The target is a protein annotated as an addiction module antitoxin from the Cyanobacteriota/Melainabacteria group, possibly a single domain of it. Its binding site is mainly helical, with a short stretch of strand, and mixes hydrophobic side chains with lysines and acidic residues.

Target sequence: MGFYKLEIKKSVFKDLKHIDKHLVKQILLKIEDLKENPRGNQSQKLHGTECSHRLRVGDYRIIYQIDDDCNLITVYGIGHRREVYRKFP

The starting design is an 87-residue minibinder: EDIFDILFEFLIYFLGNDKDKVEVFLKLLKRIKKHGNTNKDLDKFVKIAEKFKKKSEKSDDDDVEANFLQKLFQAFSKIRKSFLKNQ

Co-folded model of the target and the binder:
């Protein structure tokens, strides 16, 4: 079984405070599911990177990296789809 | 009785700005622990919440709360995996 370790940056929880609580629940459950399936149908690899990915939940995007050598997923931030490209190149 | 769902809803509750949220959470955890048979996972949540309460009395720094939420979710994530395997 390919279970990944999950690391979530503190800034993610600051981002979550500004998001509708119903979406927050969905976001956290989807982040948790990355441990079993980091490259699912709702995941998209970010252009110009080999390890950065974007997970879509409603109008929000969750930015994370996959390190297969360390079996580690690191979640860096959450942004609205209109703003995520300004925060993460 | 599914304490996993209760704890997850309180994690969501902590993202709000209720002044007494830490005290409410601690009272709930202690009540569940008093009536539950499996309490080692709850000990982690109590310790995390008590540590946050002490730090928050000295500072309203957003980093203190973010660190608390980070640790709480990491503990929740470990419990969720265990519950899914046992169901």
């Amino acid at each position: 079984m390919g279970f990944y370790k999950l690391e979530i940056k503190k800034s993610v929880f600051k981002d979550l405070k500004h998001i509708d609580k119903h979406l927050v629940k969905q976001i956290l459950l989807k982040i948790e599911d990355l441990k079993e399936n980091p490259r699912g149908n709702q995941s998209q690899k970010l252009h110009g990177t080999e390890c950065s990915h974007r997970l879509r939940v409603g109008d929000y995007r969750i930015i994370y990296q996959i390190d297969d050598d360390c079996n580690l997923i690191t979640v860096y931030g959450i942004g609205h789809r209109r703003e995520v490209y300004r925060k993460f190149p | 009785e599914d304490i996993f769902d209760i704890l997850f809803e309180f994690l969501i509750y902590f993202l709000g700005n209720d002044k007494d949220k830490v005290e409410v959470f601690l009272k709930l955890l202690k009540r569940i622990k008093k009536h539950g048979n499996t309490n080692k996972d709850l000990d982690k949540f109590v310790k995390i919440a008590e540590k946050f309460k002490k730090k928050s009395e000295k500072s309203d720094d957003d980093d203190v709360e973010a660190n608390f939420l980070q640790k709480l979710f990491q503990a929740f994530s470990k419990i969720r995996k265990s519950f899914l395997k046992n169901q």

The binder meets the target chiefly through helices 1 and 4. Each round mutates the parent, the best design so far, and is judged against it. All structures and effects on binding are computed, and none has been tested experimentally.

## Round 1: F73->L

The predicted consequence of F73->L is a loss of binding. In the parent, this helix 4 phenylalanine rests against target I8, F13 and L28. The variant cannot be placed reliably, suggesting that leucine fills this hydrophobic patch less well than an aromatic ring. The parent stays.

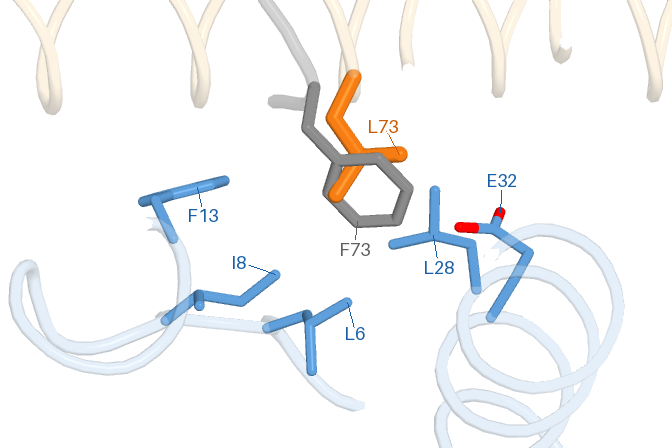
F73->L beside target I8, F13 and L28, with the old side chain gray, the new one orange and target residues blue. Here and below, any dashes link polar atoms that lie close in one sampled model; the text follows the consensus of the predictions, so the two can differ.

## Round 2: E9->Y and F73->R

Together, E9->Y and F73->R appear to hurt modelled binding severely. Binder E9 normally forms a salt bridge with target K25, so the pair removes a favorable charge while putting arginine at a hydrophobic contact. No dependable complex emerges, and either mutation could be responsible. Both are dropped.

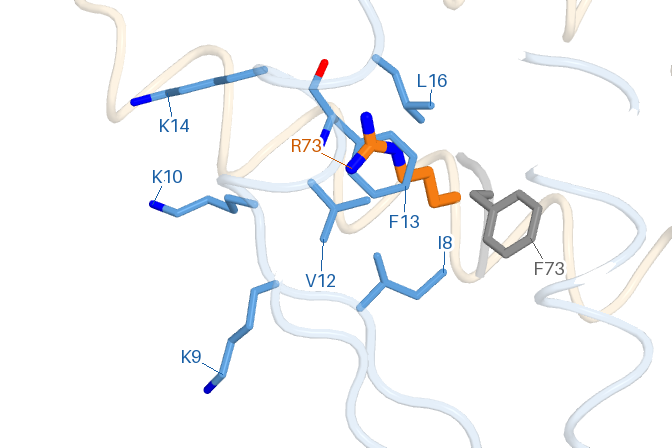
F73->R, with the variant laid onto the parent's pose, near target I8, K10 and F13.

## Round 3: E1->Q and F73->Y

The variant with E1->Q and F73->Y roughly keeps its predicted affinity. Binder position 1 has no lasting contact in either form. Tyrosine preserves the ring's packing, reaches target L6 and hydrogen-bonds to target E32, yet these additions bring no net advantage here, and the parent is retained.

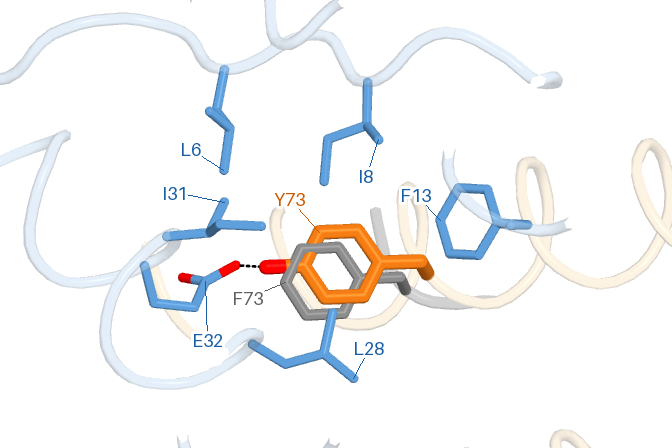
F73->Y among target L6, I8, F13, L28 and E32.

## Round 4: L11->K and L15->T

Bearing L11->K and L15->T, the binder is expected to bind far less strongly. In the parent's helix 1, L11 grazes target L28, while L15 lies against target L16 and V24. Making both polar plausibly disrupts this hydrophobic face, although the variant yields no trustworthy arrangement to inspect. Neither is kept.

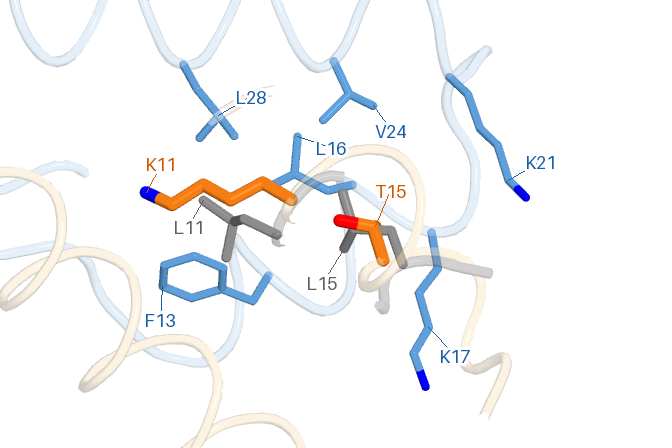
L11->K and L15->T near target L16, V24 and L28.

## Round 5: I12->V and L15->I

For computed binding, I12->V and L15->I make little difference. Valine keeps isoleucine's contacts with target K21 and K25 but loses V24. Binder I15 still meets target L16 and V24 and adds F13. These conservative hydrophobic exchanges seem tolerated, but they are not adopted.

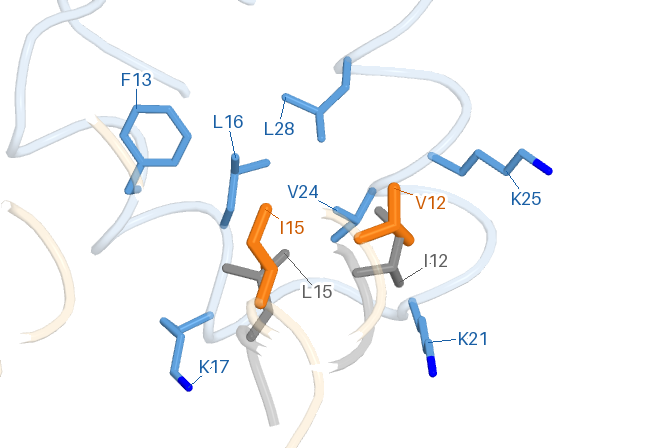
I12->V and L15->I beside target F13, L16, K21, V24 and K25.

## Round 6: F8->L and I12->V

In the model, F8->L with I12->V seems to help binding. Both smaller residues keep their predecessors' partners: target K25, L28 and L29 for position 8, and target K21, V24 and K25 for position 12. Binder F4, D5 and L15 gain contacts with target L29, K25 and K17, respectively. Reduced bulk may let helix 1 settle more closely, though neither mutation is tested alone. This variant becomes the parent.

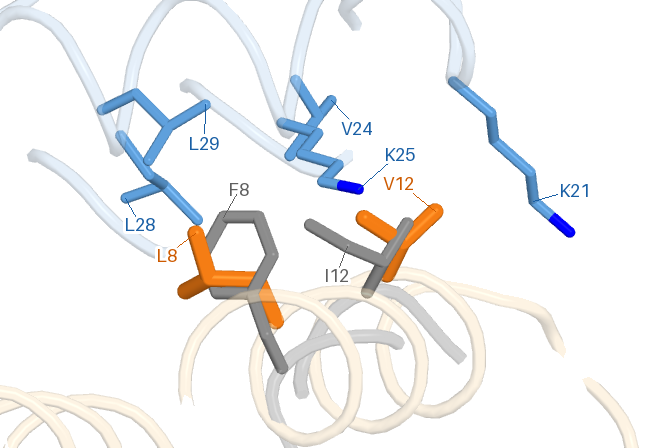
F8->L and I12->V against target K21, V24, K25, L28 and L29.

## Round 7: F4->L and L15->F

The F4->L, L15->F variant loses predicted affinity. Binder F4 touches target L29 and E32, whereas leucine holds neither. At position 15, phenylalanine reaches target F13 and L28 but gives up packing and a backbone hydrogen bond with target K17. The losses may outweigh the new contacts, and the parent stands.

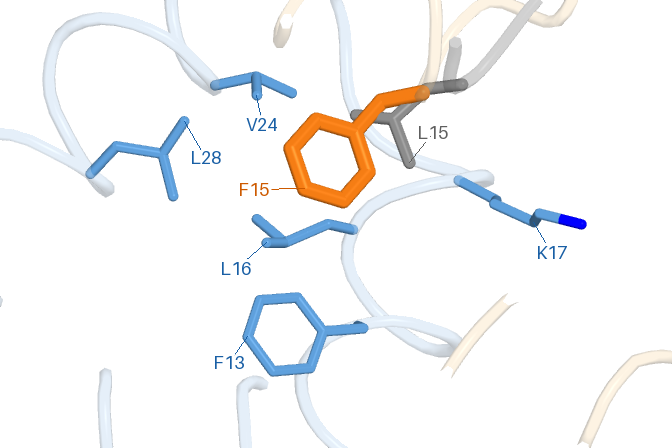
L15->F among target F13, L16, K17, V24 and L28.

## Round 8: F73->Y

With F73->Y alone, the binder is predicted to bind more strongly. The ring still covers target I8, F13 and L28 and now meets L6, while the residue hydrogen-bonds to both the side chain and backbone of target E32. Tyrosine probably suits a hydrophobic patch with a polar rim. Its neutral showing in round 3 may reflect the different helix 1 or the accompanying E1->Q. Y73 joins L8 and V12 in the parent.

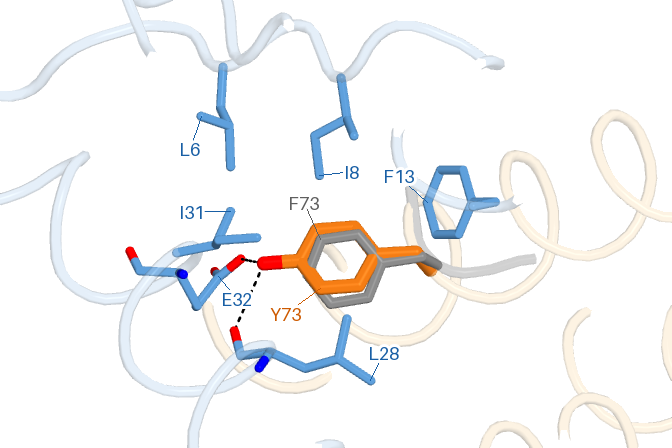
F73->Y beside target L6, I8, F13, L28 and E32.

## Round 9: N17->M and Q70->W

The computed result of N17->M and Q70->W is a large loss of binding. Methionine forfeits only a marginal contact with target K21. Tryptophan, like glutamine, hydrogen-bonds to the backbone of target I8 and touches F13, and it adds K10. Elsewhere, binder L11 and A66 part from target L28 and K14, respectively. The bulky ring might unsettle the fit, but the contacts do not clearly explain so large a drop. Both mutations are discarded.

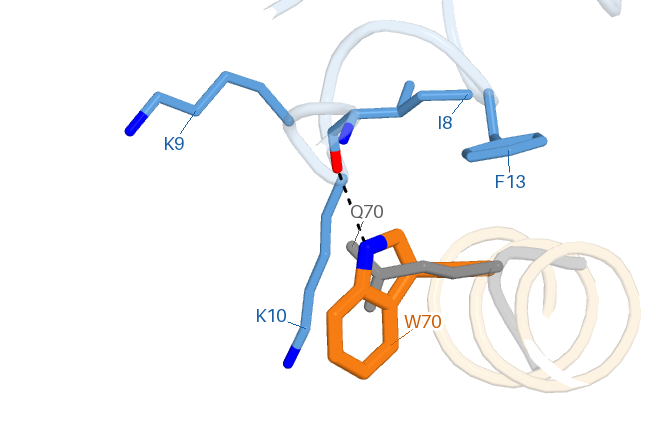
Q70->W near target I8, K9, K10 and F13.

## Round 10: A66->F and Y73->R

Combining A66->F with Y73->R appears to damage predicted binding badly. Position 66 trades target K14 for F13. Arginine forms a salt bridge with target E32 and a hydrogen bond to the backbone of L6, but abandons F13 and L28. Polar contacts may be poor compensation for aromatic packing, although the added bulk at 66 could also matter. The parent is unchanged.

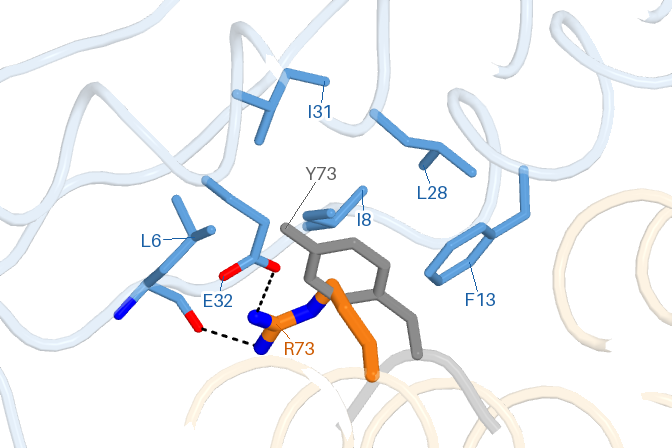
Y73->R among target L6, I8, F13, L28 and E32.

## Round 11: K78->N

The K78->N variant has lower predicted affinity and is set aside. Neither residue engages the target consistently, and although binder V12 shifts from target V24 to K21, the contacts offer no clear explanation. Asparagine's weaker preference for helices is one possible cause.

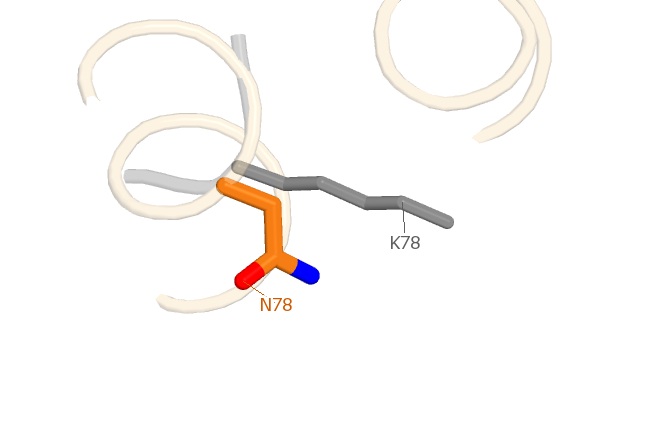
K78->N, with no target residue near enough to be drawn.

## Round 12: L11->K and A66->Y

Carrying L11->K and A66->Y, the binder is expected to bind much more weakly. The parent's L11 lies against target L28, and its small A66 fits beside target K10 and K14. The variant has no reliable placement, so a buried charge and crowding are only candidate causes. Lysine at 11 also features in round 4, but is never isolated. The pair is rejected.

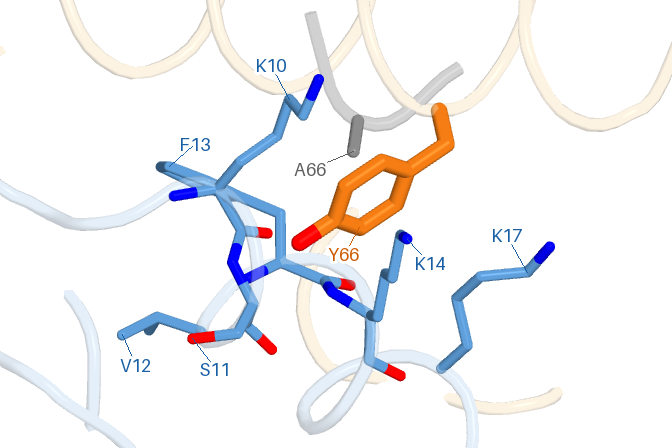
A66->Y, with the variant laid onto the parent's pose, near target K10, F13 and K14.

## Round 13: E9->R and R80->A

For complex formation, E9->R and R80->A bring a predicted loss. Arginine at 9 replaces the salt bridge to target K25 with neighboring positive charges. Alanine at 80 loses the salt bridge to target D33 and most contact with E32. Poorer charge matching is a likely cause, and neither mutation is retained.

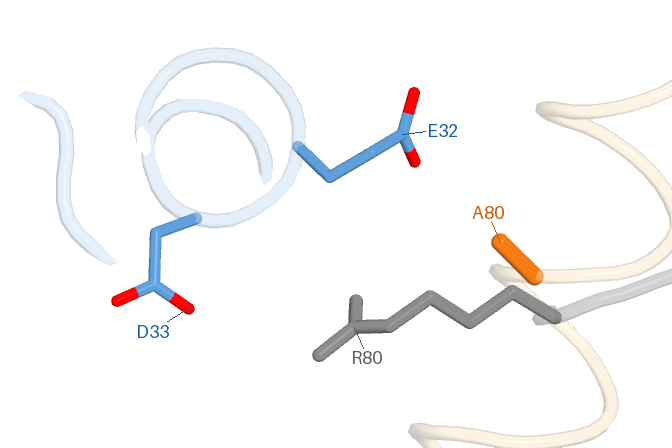
R80->A beside target E32 and D33.

## Round 14: L15->R and F76->Y

As modelled, L15->R with F76->Y seems to hurt binding. Arginine keeps leucine's partners and adds hydrogen bonds to the target backbone at L16, K17 and I19, while position 76 remains peripheral. However, binder Y73 loses its bond to the backbone of target E32, and binder R80 its bridge to target D33. These losses, or the cost of stripping water from arginine, may outweigh the gains. The parent remains.

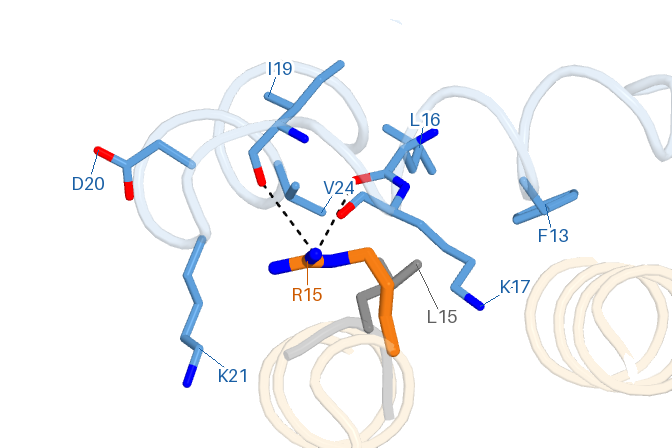
L15->R near target L16, K17, I19, K21 and V24.

## Round 15: S77->G and R80->P

The S77->G, R80->P variant loses computed affinity. Serine's hydrogen bonds to target E32 and K35 disappear, as do arginine's contacts with target E32 and D33. The binder also shifts, and its L8 leaves target K25, L28 and L29. Glycine and proline both disfavor helices, so helix 4 may be weakened as well. Neither is carried forward.

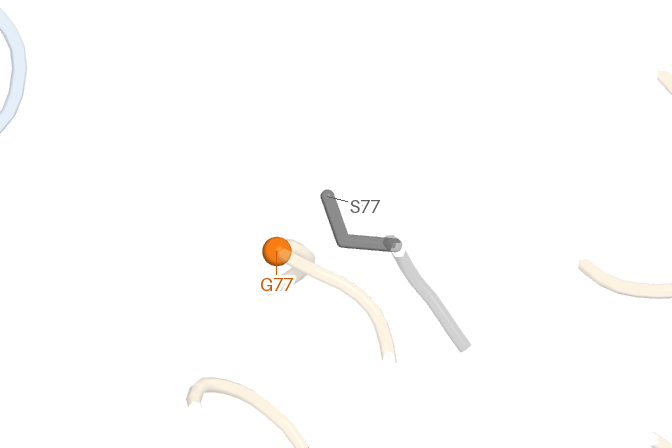
S77->G, with the old binder laid onto the new pose and no target residue near enough to be drawn.

## Round 16: T38->F and A75->S

Bearing T38->F and A75->S, the binder has about the same predicted binding strength. Loop position 38 and helix 4 position 75 make no persistent target contact before or after, consistent with the lack of effect. The parent is kept.

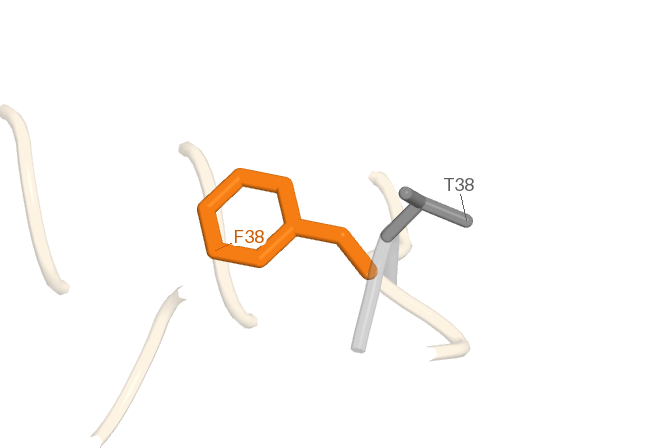
T38->F, with no target residue within drawing range.

## Round 17: K81->T

The predicted consequence of K81->T is a gain in binding. Lysine at this helix 4 position has no stable partner, whereas threonine touches target F3 and hydrogen-bonds to target K35. Binder L84 also reaches target F3. A short, uncharged side chain probably approaches the target's lysine more easily, and the mutation is adopted.

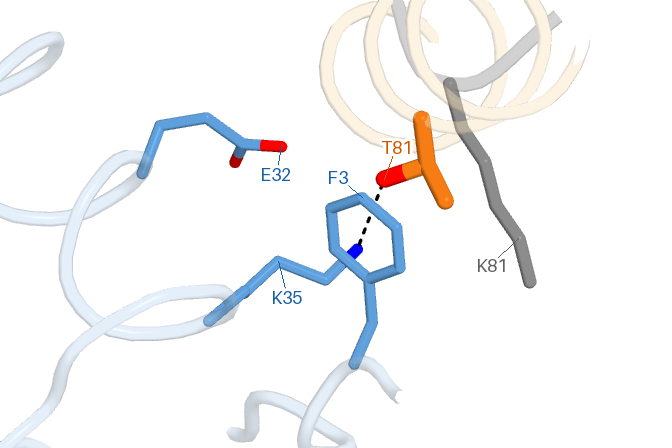
K81->T beside target F3, E32 and K35.

## The resulting design and the target's preferences

The best design combines F8->L, I12->V, F73->Y and K81->T, and is predicted to bind far better than the starting design, with a confidently modelled interface.

Final sequence: EDIFDILLEFLVYFLGNDKDKVEVFLKLLKRIKKHGNTNKDLDKFVKIAEKFKKKSEKSDDDDVEANFLQKLYQAFSKIRTSFLKNQ

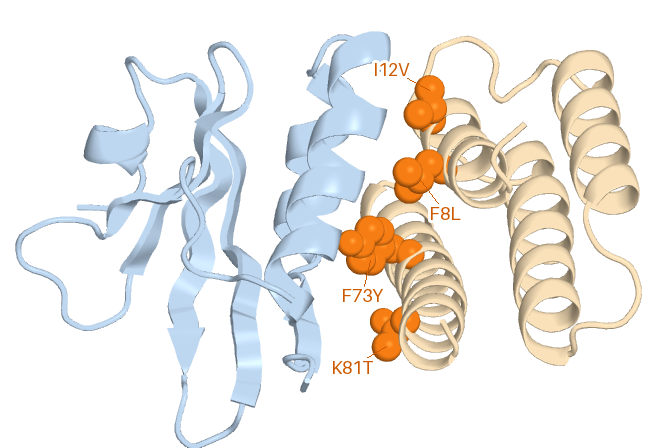
The final complex, with the target pale blue, the binder pale orange and side chains that differ from the start as orange spheres.

On binder helix 1, the predictions favor moderately sized aliphatic residues: L8, L11, V12 and L15 cover target L16, V24, L28 and L29 and adjacent lysines. On helix 4, they favor an aromatic ring at 73 against target I8, F13 and L28, with tyrosine preferred in the final background, where it also bonds to target E32. Short hydroxyl side chains at binder 77 and 81 suit target K35, while the favored design retains a small A66 and a Q70 that bonds to the target backbone. Complementary charges surround this core, with binder E9 facing target K25, binder D62, D63 and E65 facing target K14 and K17, and binder R80 facing target D33.

The predictions disfavor leucine at binder position 73 and asparagine at 78. On the less certain evidence of paired mutations, they also argue against positive charge at 9, 11, 15 or 73, bulky rings at 66 or 70, and helix-breaking residues at 77 and 80.